# Designing a nanobody against an Enterobacterales fimbrial protein

Target fimbrial protein, numbered sequentially: MKSITILIAFVTSMILYSSGQYVYAGSANIKLSGSLVSEPCILGDGQNGKDITVDFGTIPAKNFYSIYSNRTWTQNFKIVLLDCDLTLGNLVKITFNGTEDAEQPGLLAITSVDGVQHIALGIESEAGIELPVNQETSAYTLKTGTTELNFMAYVQASEYGIKNKAIGFGNFNAVATFSLEYP

Starting nanobody, also numbered sequentially: QVQLQESGGGLVQAGGSLRLSCTTSGLTFRIFVVSWFRQAPGEEREFVGAINRLLGLTDYADSVKGRFTISRDNAKNTFYLQMNSLKTEDTAVYYCAALRRPTGSREADYDYWGQGTQVTVSS

Predicted complex (target, then binder):
């Protein structure tokens, strides 16, 4: 009687423990900054050095272990250019600079004090075109006065992370800068 | 706008093999997952398998595991369904379909569909 009860409790405890281990990837932020010198536009919102923050909130870790949900929905962000003077040019190109992820070419590497691994950040244009880190985008057309450059970001799991259930739990972040070129 | 076109269907004897192609065009960078479905006369549409475009990870219905293989050729914007060890119950119209967003389910409402290609397996 006691031995059977102990075995049942032990098995139940192990099952509950195992099934609850892969709960969350934490929130993520992309901090963007840039500097402009003699250029057609001036940088908005970041003029005082403030970063652009993208927060993915709490992401259930199990969402990454399916081919149908191995990445998050996109989160929008923008770069605002003010006081654009089109007599100096009407085009701009952007490069998002950062550490490229070793497993997922073109994606931005994350850091985590909690040991989260095997995820990376992707950046897309508003139209959904992938924008690899450290690569110059196509040209965007400037508007006189204010120009908004709209982008999207997402978090994606690697093949290794999915197959081995190795993403882990906790907080992560990534940092990129951006460079503007006026051709 | 994404367009899908299946090809490679036809008549094959049981135990044989056939490769279907799903050629994609238009805004192909919007494709997140490509899936194959099939529909036999008088039956509901049935999931066959799927591939994640960027990662290449695959998922299969139990009825086709070990016999069917999905692959991709990103340079040709084409996805393949290799069907081996075909059985008469594999006879159906085969469709490719695409998701542009994560859904959490193989049974989601797909955003883009092909017109279908007939596969007939004779005994």
């Amino acid at each position: 009687m006691k031995s059977i009860t102990i075995l049942i409790a032990f098995v139940t405890s192990m099952i509950l423990y195992s099934s609850g281990q892969y709960v969350y990837a934490g929130s993520a932020n992309i901090k963007l900054s840039g500097s402009l010198v003699s250029e057609p536009c001036i940088l908005g919102d970041g003029q005082n050095g403030k970063d652009i923050t993208v927060d993915f909130g709490t992401i259930p870790a199990k969402n990454f272990y399916s081919i149908y949900s191995n990445r998050t929905w996109t989160q929008n962000f923008k770069i605002v250019l003010l006081d654009c003077d089109l007599t100096l040019g009407n085009l701009v190109k952007i490069t998002f600079n950062g550490t490229e992820d070793a497993e997922q070419p073109g994606l931005l590497a994350i850091t985590s004090v909690d040991g989260v691994q095997h995820i990376a950040l992707g950046i897309e244009s508003e139209a959904g075109i992938e924008l690899p880190v450290n690569q110059e985008t196509s040209a965007y057309t400037l508007k006189t006065g204010t120009t908004e450059l709209n982008f999207m970001a997402y978090v994606q799991a690697s093949e290794y992370g999915i197959k081995n259930k190795a993403i882990g739990f906790g907080n992560f972040n990534a940092v990129a800068t951006f460079s503007l070129e006026y051709p | 706008q994404v367009q899908l076109q299946e090809s490679g269907g036809g008549l094959v004897q049981a135990g044989g093999s056939l490769r279907l192609s799903c050629t994609t065009s238009g805004l192909t960078f919007r494709i997140f997952v490509v899936s194959w479905f099939r529909q036999a006369p008088g039956e509901e549409r049935e999931f066959v398998g799927a591939i994640n475009r960027l990662l290449g990870l695959t998922d299969y219905a139990d009825s086709v595991k070990g016999r069917f293989t999905i692959s991709r050729d990103n340079a040709k914007n084409t996805f393949y369904l290799q069907m081996n060890s075909l059985k008469t119950e594999d006879t159906a119209v085969y469709y490719c379909a695409a998701l542009r967003r994560p859904t959490g389910s193989r049974e989601a409402d797909y955003d883009y569909w092909g017109q279908g290609t007939q596969v007939t397996v004779s005994s």

All structures and binding effects here are computed and would need confirming by experiment.

## Candidate 1

Q: In the starting design, our first template, binder Phe29 rests on target Gly128 and Ile129, Phe32 on target Tyr68 and Arg71, and Val33 on Tyr68, with which Thr103 shares a backbone hydrogen bond. Do Phe29→Leu, Phe32→Arg, Val33→Gln and Thr103→Asn enhance predicted binding?

A: No, it is greatly diminished, and no reliable pose emerges. Polar replacements may spoil the hydrophobic packing around target Tyr68, but no single substitution can be blamed.

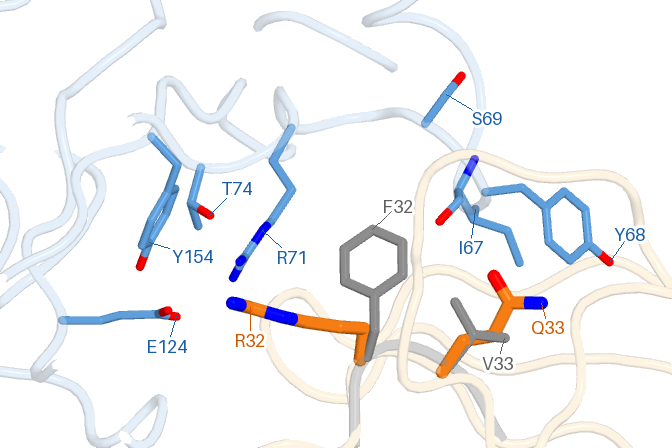
Phe32→Arg and Val33→Gln overlaid on the template's pose near target Tyr68 and Arg71, with old side chains gray, new ones orange and target residues blue. In every panel, a dashed line is a polar contact in that particular model; some don't hold up in repeat predictions, and the text doesn't count them.

## Candidate 2

Q: Binder Asn52 hydrogen-bonds to target Asn70 and the Ile67 backbone, while binder Arg101 lies against target Trp73. True or false: Asn52→Lys with Arg101→Ser is predicted to outperform the template.

A: False, it would underperform. The pose is uncertain, though long lysine seems unlikely to reproduce asparagine's short-range bonds.

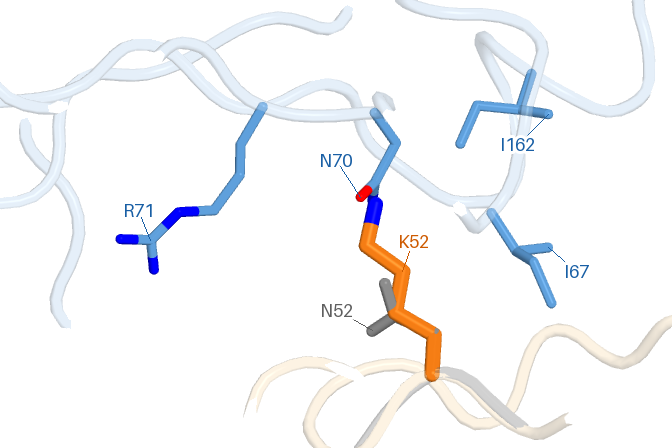
Asn52→Lys overlaid on the template's pose near target Ile67 and Asn70.

## Candidate 3

Q: Binder Leu54 grazes target Glu130 and Gln156, and binder Thr58 grazes target Ile67. Would Leu54→Ser with Thr58→Glu make predicted binding worse or better?

A: Better, and this becomes the template. Ser54 finds no steady partner, Glu58 remains peripheral and binder Leu55 loses its packing on target Asn70, so the contacts do not explain the gain.

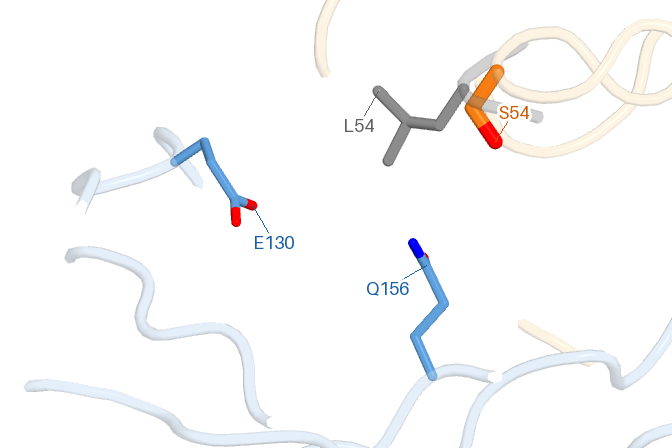
Leu54→Ser near target Glu130 and Gln156.

## Candidate 4

Q: Binder Arg30 hydrogen-bonds to the target's Ala127 backbone, and binder Asp59 both touches and hydrogen-bonds to target Tyr68. Is predicted binding enhanced by Arg30→Tyr with Asp59→Leu?

A: No, it is sharply diminished, with no dependable pose. Leucine's side chain cannot hydrogen-bond to target Tyr68, a plausible cost, though losing Arg30 may also matter.

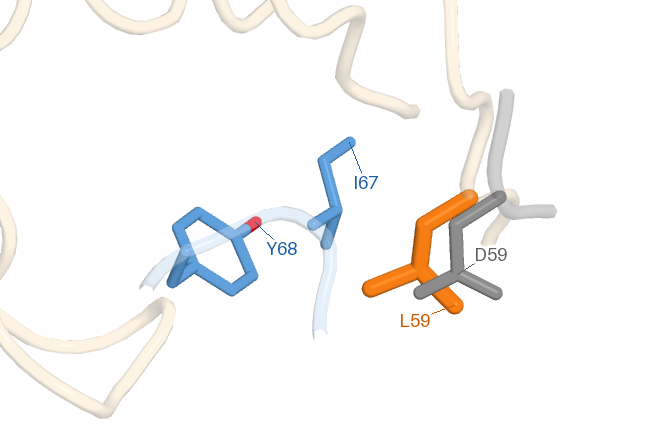
Asp59→Leu near target Ile67 and Tyr68.

## Candidate 5

Q: Binder Phe32 sits against target Tyr68, Asn70 and Arg71, while binder Glu58 brushes target Ile67. True or false: Phe32→Tyr with Glu58→Thr is expected to beat the template.

A: False, the two would roughly tie, so the template stays. Tyr32 adds hydrogen bonds to target Asn70 and the backbone of Ser69 and Asn70, and Thr58 still brushes Ile67. The new bonds may only repay the cost of shedding water, or reverting position 58 may offset them.

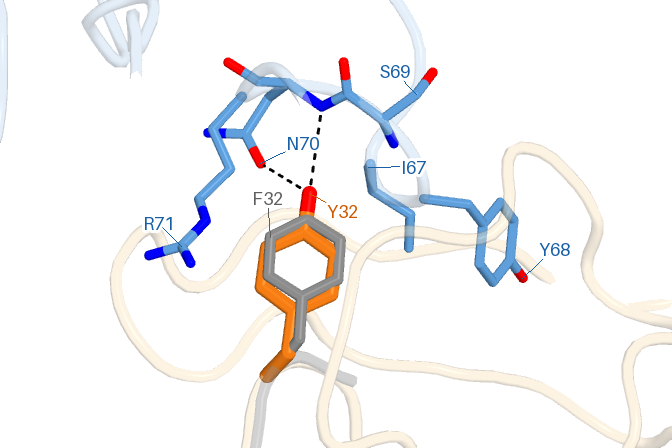
Phe32→Tyr beside target Tyr68, Ser69, Asn70 and Arg71.

## Candidate 6

Q: Binder Phe29 covers target Gly128 and Ile129, Phe32 meets target Tyr68, Asn70 and Arg71, Leu57 meets target Ile67, Glu159 and Ile162, and Arg106 touches target Tyr68. Would Phe29→Ile, Phe32→Leu, Leu57→Thr and Arg106→Val worsen or improve modelled binding?

A: Worsen it. Binder Ile29 keeps only target Ile129, Leu32 and Val106 touch Tyr68, and Thr57 hardly reaches Ile67. Binder Arg30 and Gly104 lose their hydrogen bonds, and Asp59 its packing. Smaller side chains probably loosen the fit collectively.

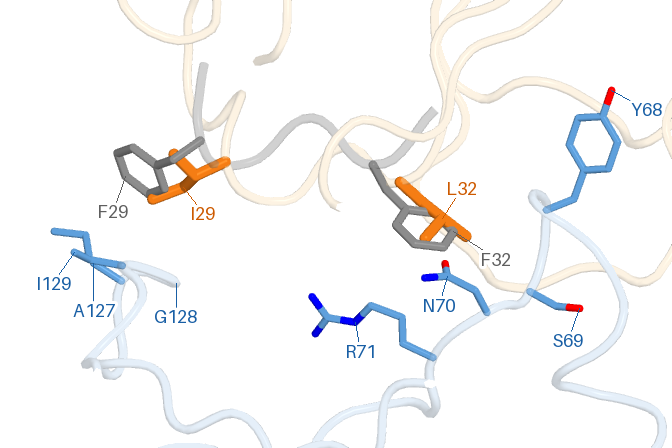
Phe32→Leu and Phe29→Ile near target Tyr68, Arg71, Gly128 and Ile129.

## Candidate 7

Q: Binder Leu55 skims target Asn70, Ala157 through Glu159, and Ile162, while binder Leu57 leans on target Ile67, Glu159 and Ile162. Do Leu55→Ile and Leu57→Gly enhance predicted binding?

A: Yes, and both enter the template. Binder Ile55 settles against target Gln156 and Glu159, and Ser54 gains a hydrogen bond to Gln156, although Gly57 makes little contact and Arg30 loses its bond. Removing bulk may let CDR2 seat more closely.

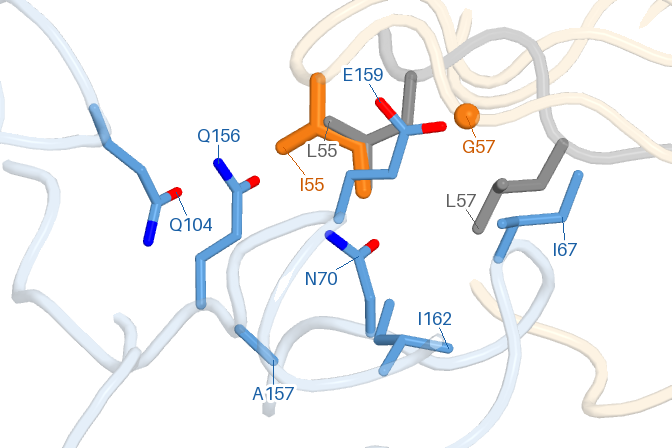
Leu55→Ile and Leu57→Gly near target Ile67, Gln156, Glu159 and Ile162.

## Candidate 8

Q: Binder Phe32 and Val33 both contact target Tyr68, and Phe32 also reaches target Arg71. True or false: Phe32→Leu with Val33→Leu is predicted to outperform the template.

A: False, it would fall far short. Binder Leu33 touches target Ile67 and Tyr68, and Pro102 gains target Ser69 and Trp73, but Leu32 holds only Arg71 and Ser54 loses its bond. Leucine may be unable to span what the ring did.

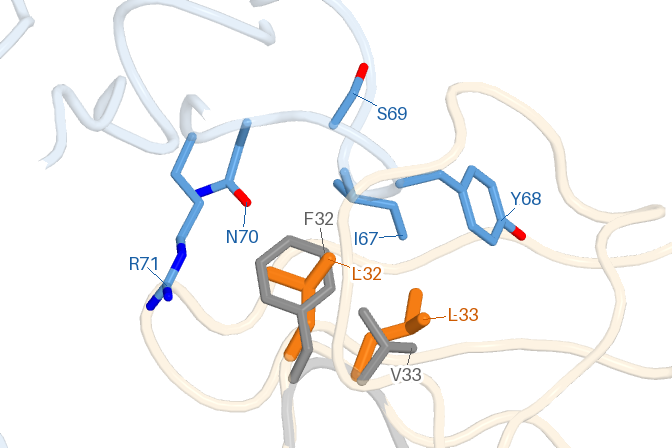
Phe32→Leu and Val33→Leu near target Ile67, Tyr68 and Arg71.

## Candidate 9

Q: Binder Val33 touches target Tyr68, and binder Glu107 has no lasting contact. Would Val33→Leu with Glu107→Asn make predicted binding worse or better?

A: Neither, and the template stands. Binder Leu33 adds target Ile67, while Asn107 stays unengaged. Since Leu33 is tolerated here, Phe32→Leu is the likelier cause of candidate 8's decline.

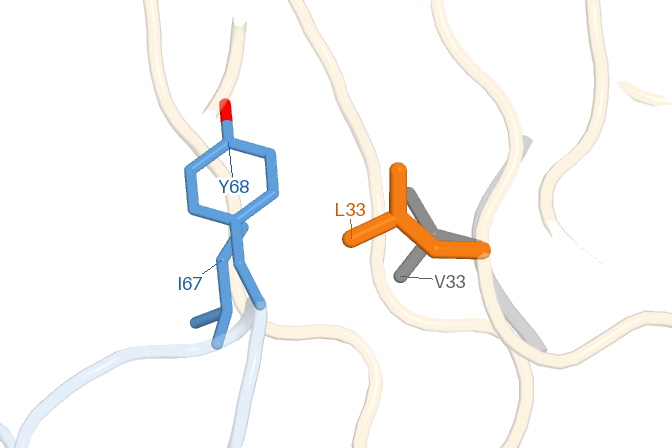
Val33→Leu beside target Ile67 and Tyr68.

## Candidate 10

Q: Binder Phe29 lies on target Gly128 and Ile129, and binder Ser54 hydrogen-bonds to target Gln156. Is modelled binding enhanced by Phe29→Leu with Ser54→Tyr?

A: No, it is much diminished. Binder Leu29 loses steady contact, and Tyr54 switches to packing and hydrogen-bonding with target Arg71. Binder Phe32 and Pro102 gain target Ser69, but apparently this cannot replace the original contacts.

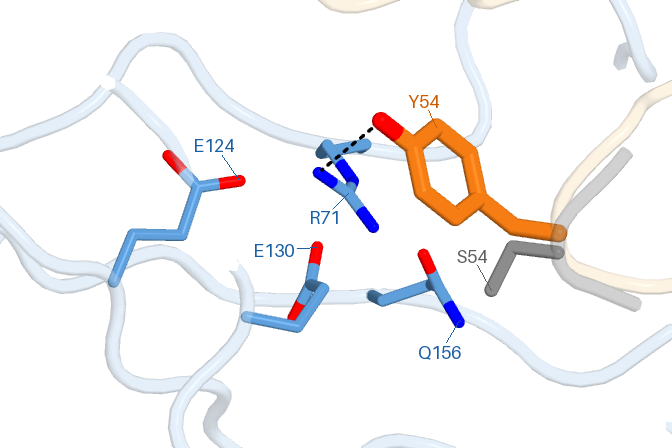
Ser54→Tyr near target Arg71 and Gln156.

## Candidate 11

Q: Binder Phe32 spans target Tyr68 and Arg71, and binder Gly104 shares a backbone hydrogen bond with Tyr68. True or false: Phe32→Leu with Gly104→Phe is expected to surpass the template.

A: False, it would underperform. Binder Leu32 keeps only target Arg71, Phe104 trades its bond for contact with target Asn63, and Pro102 picks up target Ser69. Both substitutions let go of Tyr68, the probable reason.

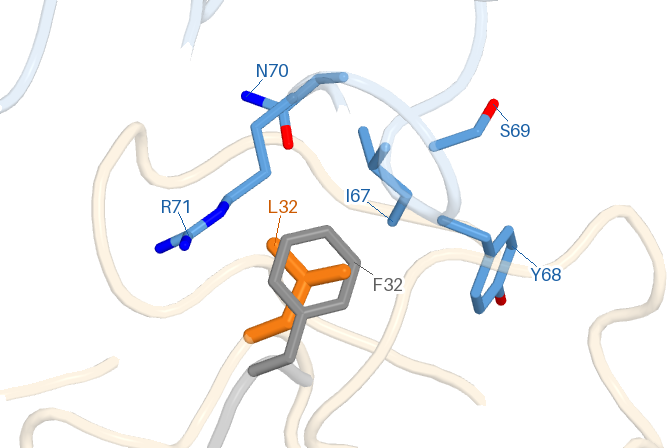
Phe32→Leu near target Tyr68 and Arg71.

## Candidate 12

Q: Binder Asn52 bonds to target Asn70 and the Ile67 backbone, while binder Ile55 rests on target Gln156 and Glu159. Would Asn52→Asp with Ile55→Thr worsen or improve predicted binding?

A: Worsen it greatly, despite a new salt bridge between binder Arg101 and target Glu124. Asp52 keeps only its Asn70 bond, probably because aspartate cannot donate hydrogen to a backbone carbonyl. Thr55 keeps only Glu159, and binder Ser54 also releases Gln156.

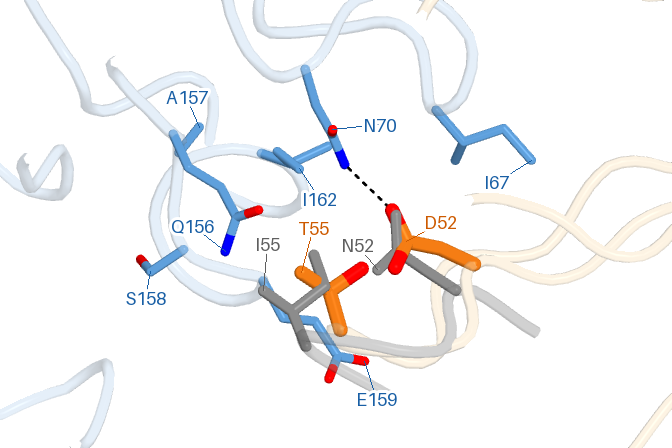
Ile55→Thr and Asn52→Asp near target Ile67, Asn70, Gln156 and Glu159.

## Candidate 13

Q: Binder Ser54 hydrogen-bonds to target Gln156, and binder Ser105 grazes target Tyr68. Do Ser54→Glu and Ser105→Val enhance predicted binding?

A: No, it is diminished. Val105 remains marginal, while Glu54 gives up the bond and sits near target Glu130, where like charges probably repel.

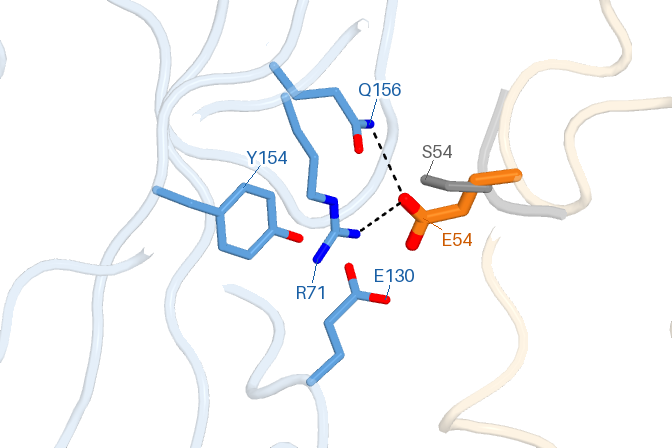
Ser54→Glu near target Glu130 and Gln156.

## Candidate 14

Q: Binder Phe32 contacts target Tyr68 and Arg71, Leu99 skims Tyr68, Pro102 skims target Tyr68, Ser69 and Arg71, and Gly104 bonds to Tyr68's backbone. True or false: Phe32→Tyr, Leu99→Val, Pro102→Phe and Gly104→Ala together are predicted to outperform the template.

A: True, and all are carried forward. Binder Tyr32 keeps its packing and hydrogen-bonds to target Ser69 and Asn70, Phe102 lies against Arg71, and Ala104 adds packing on Tyr68 while retaining its bond. Val99 has no steady contact, and binder Thr103 loses its backbone bond. Fuller coverage of this target loop plausibly helps, though credit cannot be divided.

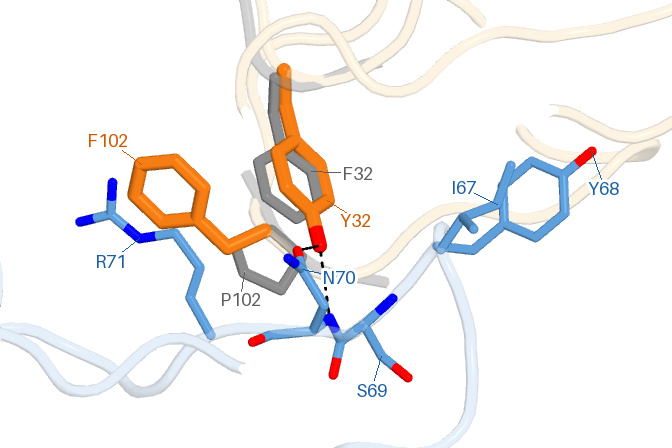
Phe32→Tyr and Pro102→Phe near target Tyr68, Ser69, Asn70 and Arg71.

## Candidate 15

Q: Binder Gly57 brushes target Ile67 and Glu159, while binder Asp59 touches and hydrogen-bonds to target Tyr68. Would Gly57→Leu with Asp59→Gly make predicted binding worse or better?

A: Far worse, with no trustworthy pose. Earlier templates accommodated Leu57, so suspicion falls mainly on removing Asp59's side chain.

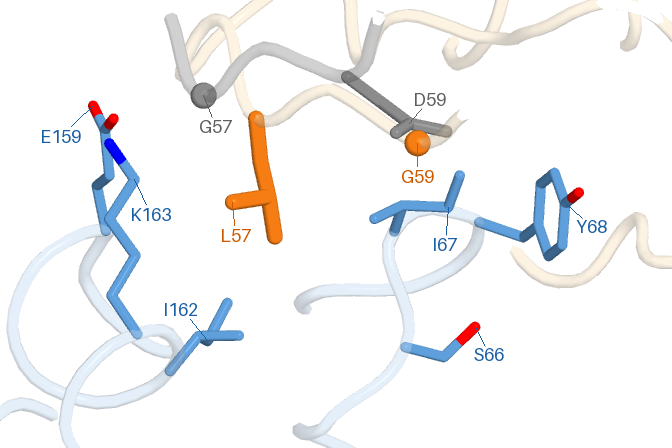
Gly57→Leu and Asp59→Gly near target Ile67, Tyr68 and Glu159.

## Candidate 16

Q: With those same contacts at stake, is modelled binding enhanced by Gly57→Leu with Asp59→Ala?

A: No, it drops steeply, and the pose is again unresolved. Alanine is less flexible than glycine but likewise lacks a side-chain acceptor for target Tyr68. Crowding by Leu57 cannot be excluded.

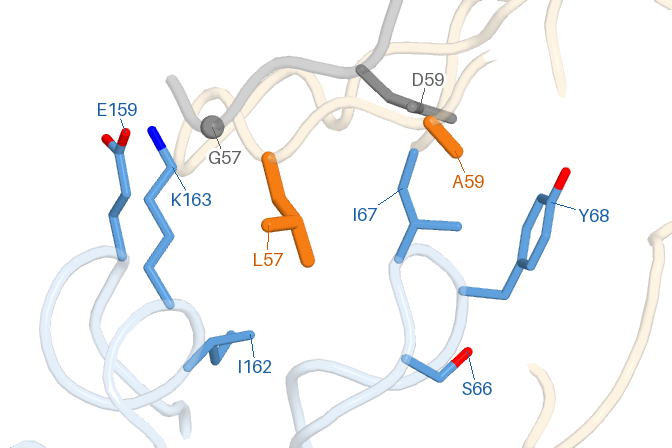
Gly57→Leu and Asp59→Ala near target Ile67, Tyr68 and Glu159.

## Candidate 17

Q: Binder Ala50 sits against target Tyr68, and binder Ile55 against target Glu159. True or false: Ala50→Tyr with Ile55→Met is expected to beat the template.

A: False, it would trail badly, without a convincing pose. A large ring at position 50 may take the space target Tyr68 needs, though methionine could contribute.

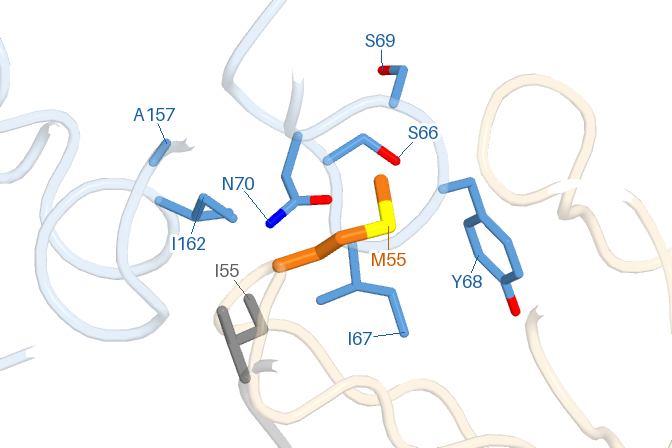
Ile55→Met overlaid on the template's pose near target Asn70, Ala157 and Ile162.

## Candidate 18

Q: Binder Phe29 covers target Gly128 and Ile129, and binder Asp59 bonds to target Tyr68. Would Phe29→Glu with Asp59→Tyr worsen or improve predicted binding?

A: Worsen it severely, leaving no reliable pose. Glutamate suits a nonpolar patch poorly, and tyrosine is probably too long to reproduce aspartate's bond.

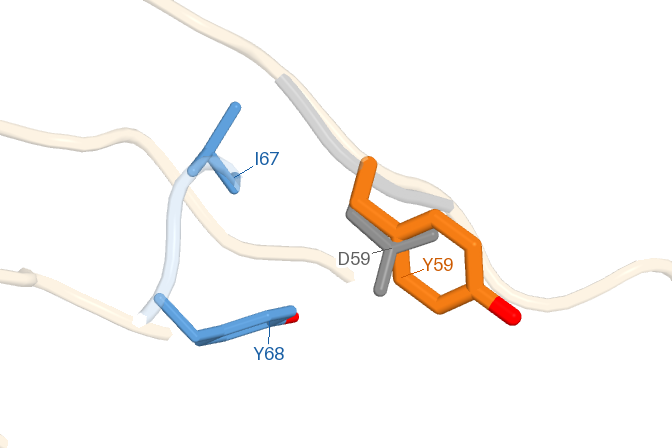
Asp59→Tyr overlaid on the template's pose near target Ile67 and Tyr68.

## What this target favors

Candidate 14 is the best design, with a confidently modelled interface and far better predicted binding than the start. It carries Phe32→Tyr, Leu54→Ser, Leu55→Ile, Leu57→Gly, Thr58→Glu, Leu99→Val, Pro102→Phe and Gly104→Ala.

Final sequence: QVQLQESGGGLVQAGGSLRLSCTTSGLTFRIYVVSWFRQAPGEEREFVGAINRSIGGEDYADSVKGRFTISRDNAKNTFYLQMNSLKTEDTAVYYCAAVRRFTASREADYDYWGQGTQVTVSS

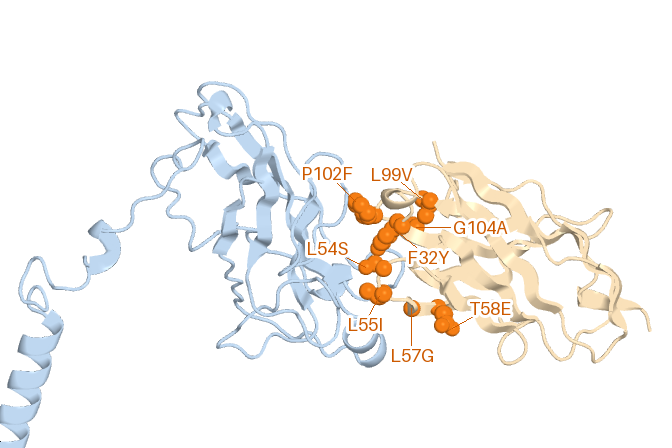
The final complex, with the target pale blue, the binder pale orange and side chains that differ from the start as orange spheres.

Substitutions came in groups, so preferences at single positions are inferred. The predictions favor enclosing target Tyr68 with an aromatic ring at binder position 32, valine or leucine at 33, small residues at 50 and 104, and hydrogen-bonding Asp59. Binder Asn52 secures target Ile67 and Asn70, while Phe102 covers target Arg71. At the edges, they favor binder Phe29 on target Gly128 and Ile129, Ser54 bonding to target Gln156, and Ile55 against target Glu159, paired with Gly57.

They disfavor replacing binder Asp59 or Asn52, losing the rings at 29 or 32, adding large side chains at 50 or 104, and placing tyrosine or a negative charge at 54.